Side-chain changes in a minibinder against a Bifidobacterium monooxygenase

The binder covered a patch of a Bifidobacterium antibiotic biosynthesis monooxygenase where helices lay beside strands and a loop. Aromatic and aliphatic side chains lined the middle of this surface, and polar residues, many of them acidic, bordered it. All structures and binding outcomes here were computed, and none was measured at the bench.

Target sequence: MQVIYATVHVKDENKTEFVRIMTELVTKSAAEPGCAGYNLLQREDDPNEFAFVEFWPTEEAHTAHCDTEHFQTLFPQACALIEGEVEGIISNVLV

Starting minibinder, 90 residues: SRQRRRELEQKAEALEKLIEKSEAAKGAGEPKETYFAIVLEEMGKLPQRVDPQILFFVPKLLGLLMAGEITAQEMIDRLKALLEEVRGML

A model of the two together, with the target as the first chain:
């Protein structure tokens, strides 16, 4: 089981549009048979900081996710609204 | 480490191919939809573990291009800058 955890920053003027796009992306991604979890988190003490938390049982499941229409159309749009560097890690679930 | 070096080499290879195809498309006067297709093809070849920055940075450049916020040349220039950074780590 792989976990993608990535933090991003979104300016105030872009937050409503970012959340709108991400709501559709998360809903469609979570319905994929290969997805074990997909969430967008907002930091409580910094509401301009968001995190992608994604659970993929296999590399093939994540590759299939990247080939979906909802990923190919929505993910670049969401990414265009983030600013600065993305800090992200890929980990394996141990327990 | 051996694993880190392999990951950096795969990242550099993917960026080199993406840049090569993007430059050819620019030279042919292709529309921005061609760059969308190039990025999707080359991203589909990368294992997820290559680099989280490629996973987010390249789609960001594509999203900016499709929104008209950067030109094809600006996208290529930023990809080249990333490639040089990666080469400096090898």
């Amino acid at each position: 089981m792989q976990v993608i955890y990535a933090t991003v920053h979104v300016k105030d003027e872009n937050k409503t549009e970012f959340v709108r796009i991400m709501t559709e992306l998360v809903t469609k991604s979570a319905a994929e048979p290969g997805c074990a979890g997909y969430n967008l988190l907002q930091r409580e003490d910094d509401p301009n900081e968001f995190a992608f938390v994604e659970f993929w049982p296999t590399e093939e499941a994540h590759t299939a996710h990247c080939d979906t229409e909802h990923f190919q159309t929505l993910f670049p749009q969401a990414c265009a609204l983030i600013e600065g560097e993305v800090e992200g890690i890929i980990s394996n679930v141990l327990v | 480490s051996r694993q880190r070096r392999r990951e950096l080499e795969q990242k550099a290879e993917a960026l080199e191919k993406l840049i090569e195809k993007s430059e050819a498309a620019k030279g042919a006067g292709e529309p921005k939809e061609t760059y969308f297709a190039i990025v999707l093809e080359e991203m589909g070849k990368l294992p997820q573990r290559v680099d989280p920055q490629i996973l987010f940075f390249v789609p960001k450049l594509l999203g900016l291009l499709m929104a008209g916020e950067i030109t094809a040349q600006e996208m290529i220039d930023r990809l080249k800058a990333l490639l040089e950074e990666v080469r400096g780590m090898l």

The binder's third helix supplied most of the interface, helped by its second. Each candidate was compared with the parent sequence, initially the starting design, and its mutations were carried forward only if it became the new parent.

The first candidate was L55M/G63I, in the third helix, where Leu55 rested against target Ile4 and His62 and Gly63 grazed target Pro76 and Ala80. Computed binding dropped sharply. No reliable pose emerged, and the loss could not be assigned to either mutation.

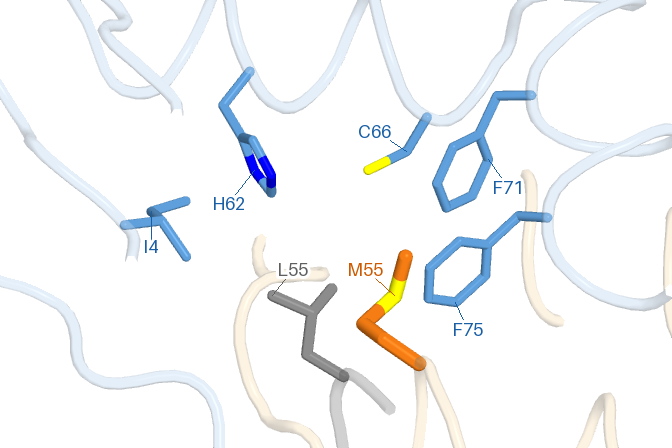
L55M near target Ile4, His62 and Phe71, with the old side chain gray, the new one orange and target residues blue. In every panel, a dashed line is a polar contact in that particular model; only those that persist from model to model count as bonds in the text.

F56I replaced a third-helix ring that sat among target Ala6, Phe52, Phe75 and Val86. The candidate was predicted to bind more weakly. Its placement was uncertain, but the shorter, beta-branched isoleucine may have reached poorly into this hydrophobic pocket.

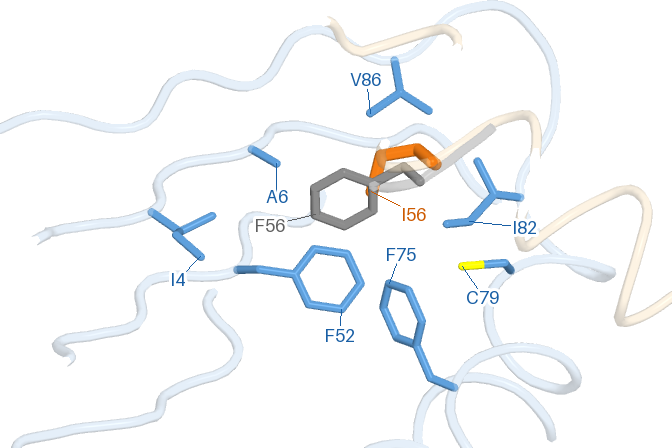
F56I among target Ala6, Phe52, Phe75 and Val86.

In the second helix, F36L changed a phenylalanine that leaned on target Gln72. Computed binding stayed about level. Leucine hardly reached the glutamine, suggesting that nonpolar contact with this polar residue had contributed little.

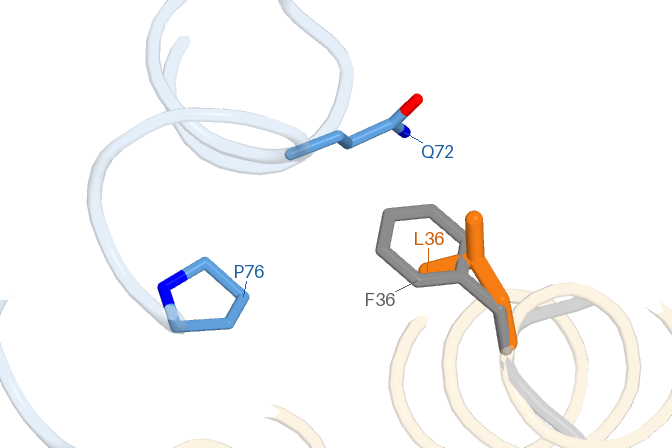
F36L beside target Gln72 and Pro76.

Q48Y/F56Y altered both the pocket phenylalanine and the third helix's Gln48, which hydrogen-bonded to target His62. The pair underperformed in silico and gave no dependable structure. Burying a hydroxyl among nonpolar groups could have been costly, as could losing the glutamine.

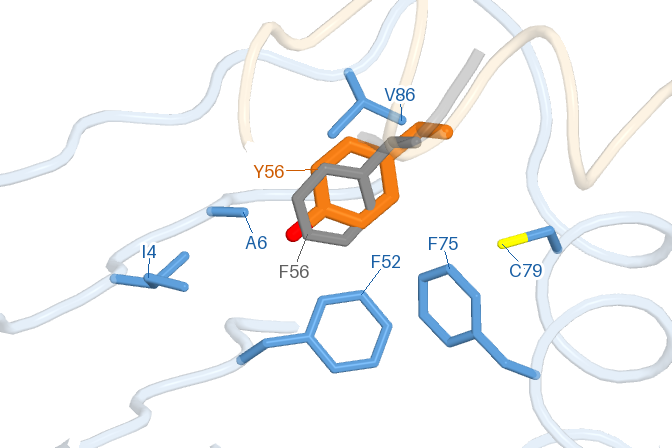
F56Y with target Ala6, Phe52, Phe75 and Val86.

P52L changed a third-helix proline lying against target Gly88, Ile89 and Ile90. This candidate was predicted to bind more tightly and became the parent sequence. Leucine touched the same residues, so the contacts alone did not explain the gain. It may have fitted the strand more closely, or steadied the helix by supplying the backbone NH that proline lacks.

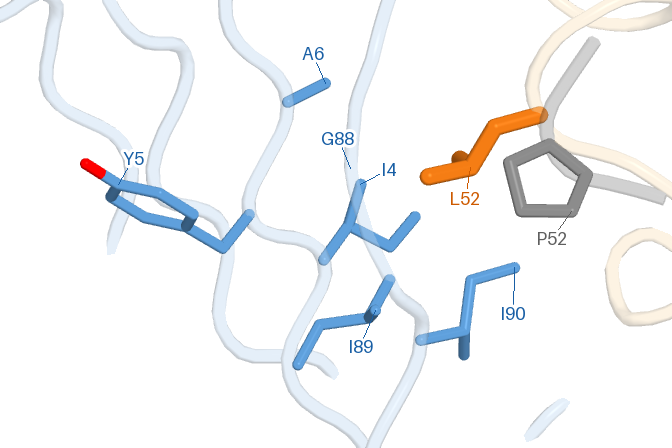
P52L against target Gly88, Ile89 and Ile90.

G63I was next made alone, at the glycine that skirted target Pro76 and Ala80. Computed binding fell steeply, with no trustworthy pose. The two helices probably approached too closely here to admit a branched side chain, which could also have accounted for the first candidate's result.

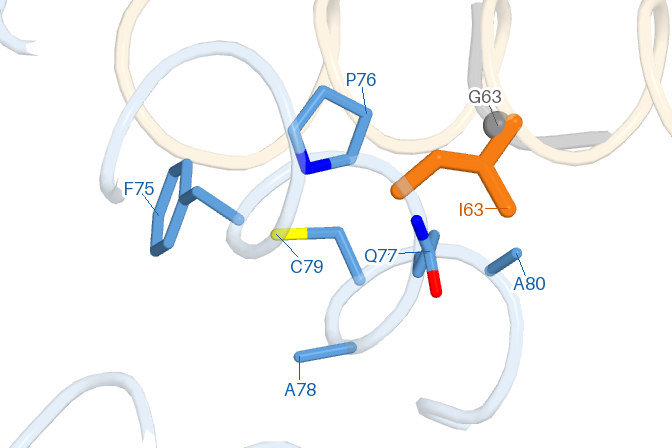
G63I laid onto the parent's pose, near target Pro76, Cys79 and Ala80.

P59D put aspartate in place of another third-helix proline, which contacted target Phe75 and Pro76. Predicted binding was far weaker. The complex could not be modelled with confidence, but a carboxylate here would likely have shed water without finding a compensating partner.

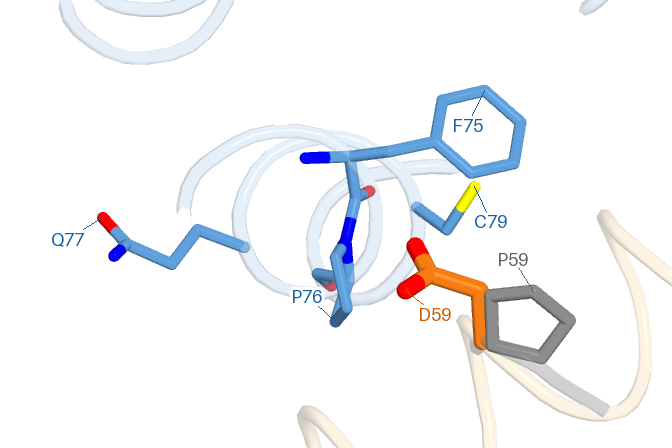
P59D superimposed on the parent's pose, by target Phe75, Pro76 and Cys79.

L52F/F56L swapped the binder's leucine on target Gly88, Ile89 and Ile90 with its phenylalanine in the pocket. The candidate underperformed badly in silico, and its pose was unresolved. Since composition was unchanged, the placement of each shape apparently mattered more than overall hydrophobicity.

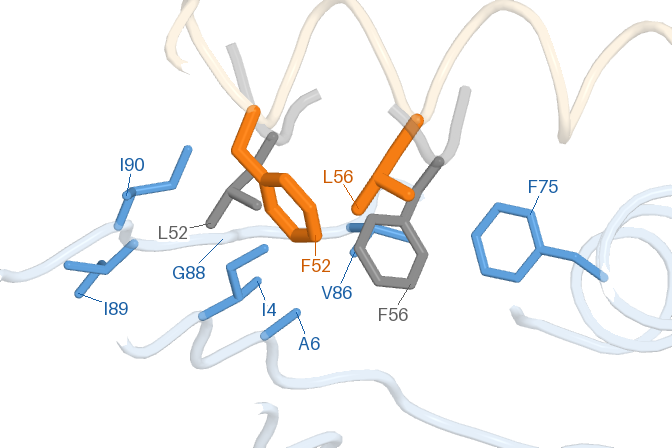
L52F/F56L with target Ala6, Phe75, Val86, Gly88 and Ile90.

Q48E/L62R introduced charges along the third helix, where Gln48 lay against target His62 and Leu62 just brushed target Pro76. Computed binding went down. Without a credible structure, no contact explained the decline or singled out one mutation.

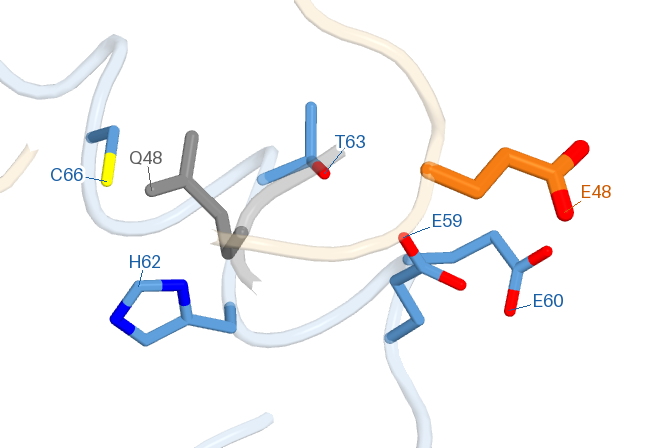
Q48E laid onto the parent's pose, near target Glu59, Glu60 and His62.

L55V/L64F changed two third-helix leucines, which touched target His62 and Ala80 respectively. The candidate was predicted to bind much more weakly and could not be placed reliably. Valine's short reach and low helix propensity were possible causes, as was crowding by the phenylalanine.

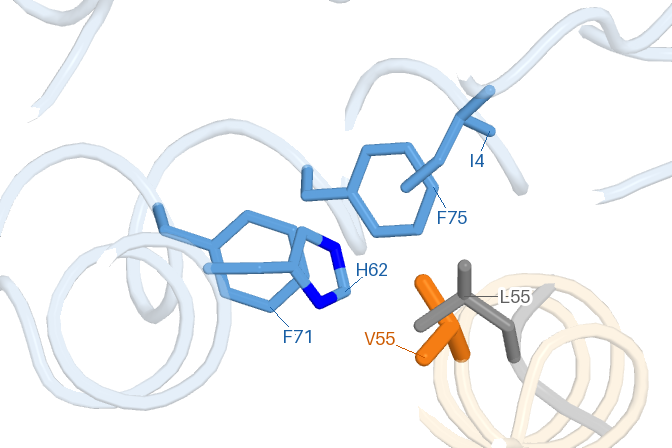
L55V near target Ile4, His62, Phe71 and Phe75.

P59Y/L82K replaced the proline on target Phe75 and Pro76, along with a fourth-helix leucine that had no consistent target partner. Computed binding rose greatly, and this became the parent sequence. Tyr59 lay against target Phe71, Phe75, Pro76 and Cys79, while Lys82 formed a salt bridge with target Glu85. The binder also shifted: its Phe36 met target Gln72, its Gln48 reached target Ile90 and hydrogen-bonded to target Gln2, and its Leu55 left target His62. Broader nonpolar burial and charge pairing could both have helped, but neither mutation was tried alone.

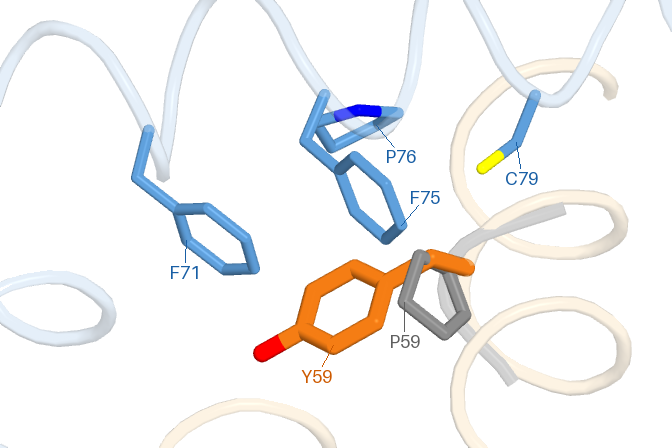
P59Y among target Phe71, Phe75, Pro76 and Cys79.

F36N/L55P altered the binder's phenylalanine on target Gln72 and its leucine now resting on target Phe75. In silico, it underperformed by a wide margin. Neither new residue kept a stable contact, and binder Gln48 lost its hold on target Gln2, Glu59 and Ile90. Proline may have distorted the third helix, although its effect was not separated from that of the asparagine.

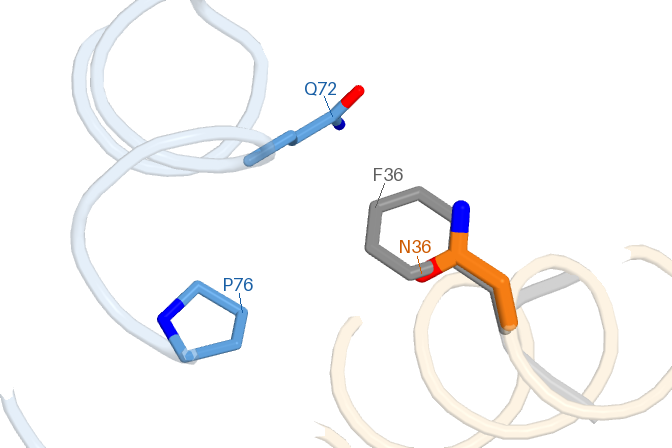
F36N near target Gln72 and Pro76.

F36H/L40R changed two second-helix residues that both leaned on target Gln72. The candidate outperformed the parent sequence in silico and took its place. His36 hydrogen-bonded to the side chain and backbone of that glutamine. Arg40 still touched it, and added salt bridges to target Asp67 and Glu69 and a hydrogen bond to the Asp67 backbone. Elsewhere, binder Tyr59 gained a hydrogen bond to target Gln72, and binder Leu52 reached target His62. Together, the polar pair seemed to suit this acidic rim better than the hydrophobic pair had.

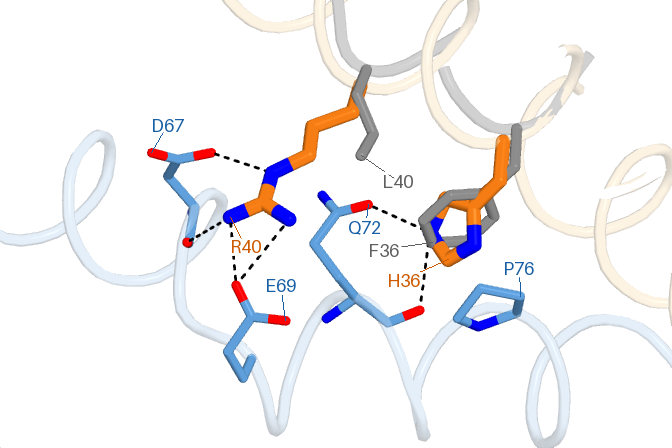
F36H/L40R with target Asp67, Glu69 and Gln72.

R49I replaced a third-helix arginine that lay on target Ile90. Predicted binding weakened. Isoleucine made only glancing contact there, while binder Leu52 lost target His62 and binder Leu55 lost target Phe71. Arginine's long side chain may have helped seat this end of the helix.

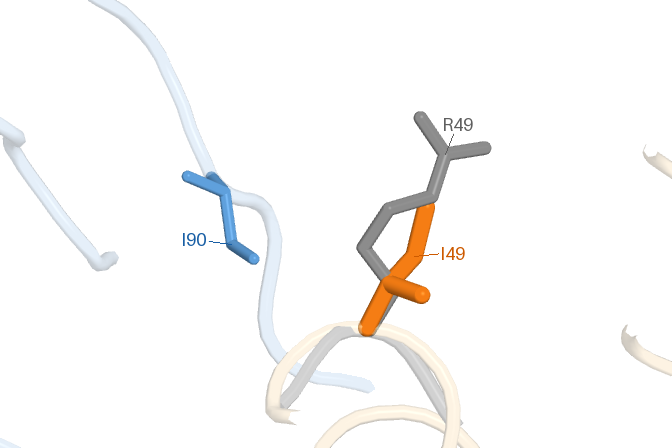
R49I beside target Ile90.

D51N/F56M changed a third-helix aspartate that grazed target Cys66, and the pocket phenylalanine, whose neighbours now included target Cys79 and Ile82. Computed binding was essentially unchanged. Asn51 had no lasting contact, and Met56 kept only target Cys79 and Val86. Binder Leu52 lost its packing and backbone hydrogen bond with target Gly88, but binder Phe57 met target Glu85 and binder Lys60 hydrogen-bonded to the backbone of target Gly84. These gains, with methionine's flexibility, may have offset the losses.

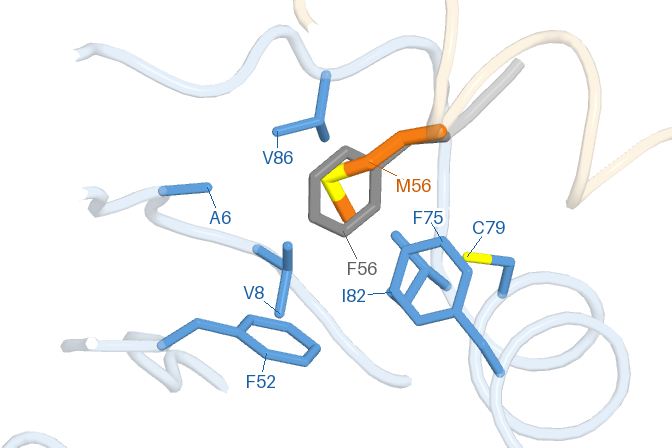
F56M among target Ala6, Phe52, Phe75, Cys79 and Val86.

L64V shortened the binder's leucine on target Ala80. The candidate was predicted to bind about as well as its parent. Valine preserved the contact, so the extra length appeared unnecessary.

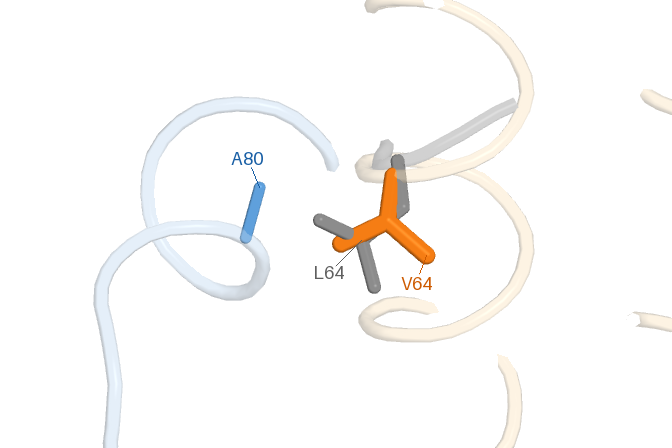
L64V beside target Ala80.

L52Y/F56V changed the pocket phenylalanine together with binder Leu52, which touched target Ile4, His62, Gly88 and Ile90 and shared a backbone hydrogen bond with that glycine. Computed binding declined. Tyr52 lay against target Ile4, Ala6 and Phe52 and hydrogen-bonded to target Glu54, while Val56 reached only target Cys79 and Val86. Binder Gln53 gained a hydrogen bond to target Glu85, but binder Gln48 lost target His62 and Ile90. The tyrosine seemed to occupy some of the vacated pocket without making up for the lost contacts.

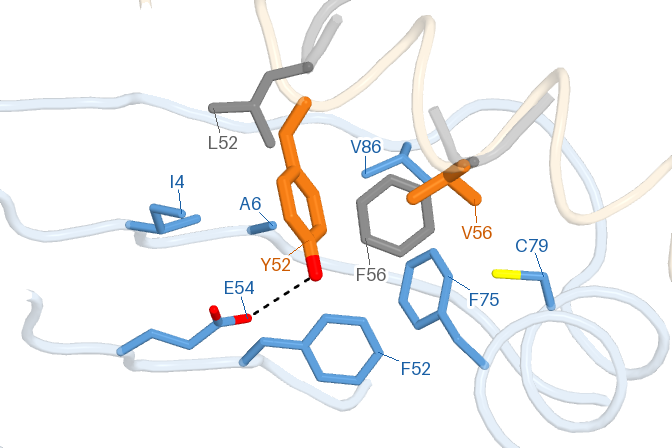
L52Y/F56V with target Ile4, Ala6, Phe52, Glu54 and Val86.

D51L replaced the binder's aspartate at the fringe of target Cys66. In silico, it made little difference. Leucine only skimmed target His62 and Cys66, and the backbone of binder Gln48 gained a hydrogen bond to target Glu59. Position 51 was probably too peripheral to matter much.

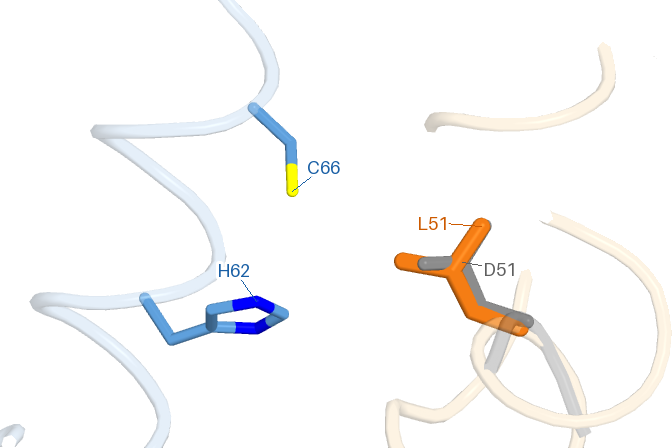
D51L near target His62 and Cys66.

The best design overall carried P52L, P59Y/L82K and F36H/L40R. It was predicted to bind far more tightly than the start, with a confidently modelled interface.

Final sequence: SRQRRRELEQKAEALEKLIEKSEAAKGAGEPKETYHAIVREEMGKLPQRVDLQILFFVYKLLGLLMAGEITAQEMIDRLKAKLEEVRGML

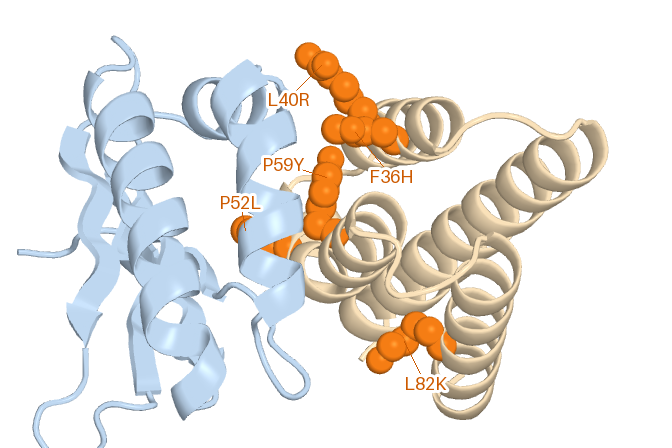
The final complex, with the target pale blue, the binder pale orange and side chains that differ from the start as orange spheres.

The predictions favored a third helix with a hydrophobic face: leucine at binder position 52 against the target's strands, phenylalanine at 56 in the pocket, and tyrosine at 59 across target Phe71, Phe75 and Pro76. Methionine at 56 was tolerated alongside D51N. Around that core they favored polar partners, with binder His36 at target Gln72, binder Arg40 at target Asp67 and Glu69, and binder Lys82 at target Glu85, although these three and Tyr59 were introduced only in pairs. They also favored keeping the binder's Gln48, Arg49, Leu55 and Gly63, while position 51 was permissive and 64 accepted valine. The clearest things to avoid, as computed, were a bulky residue at 63, a negative charge at 59, and shorter, beta-branched side chains at 49 or 56, with proline at 55 suspect on the evidence of a double mutation.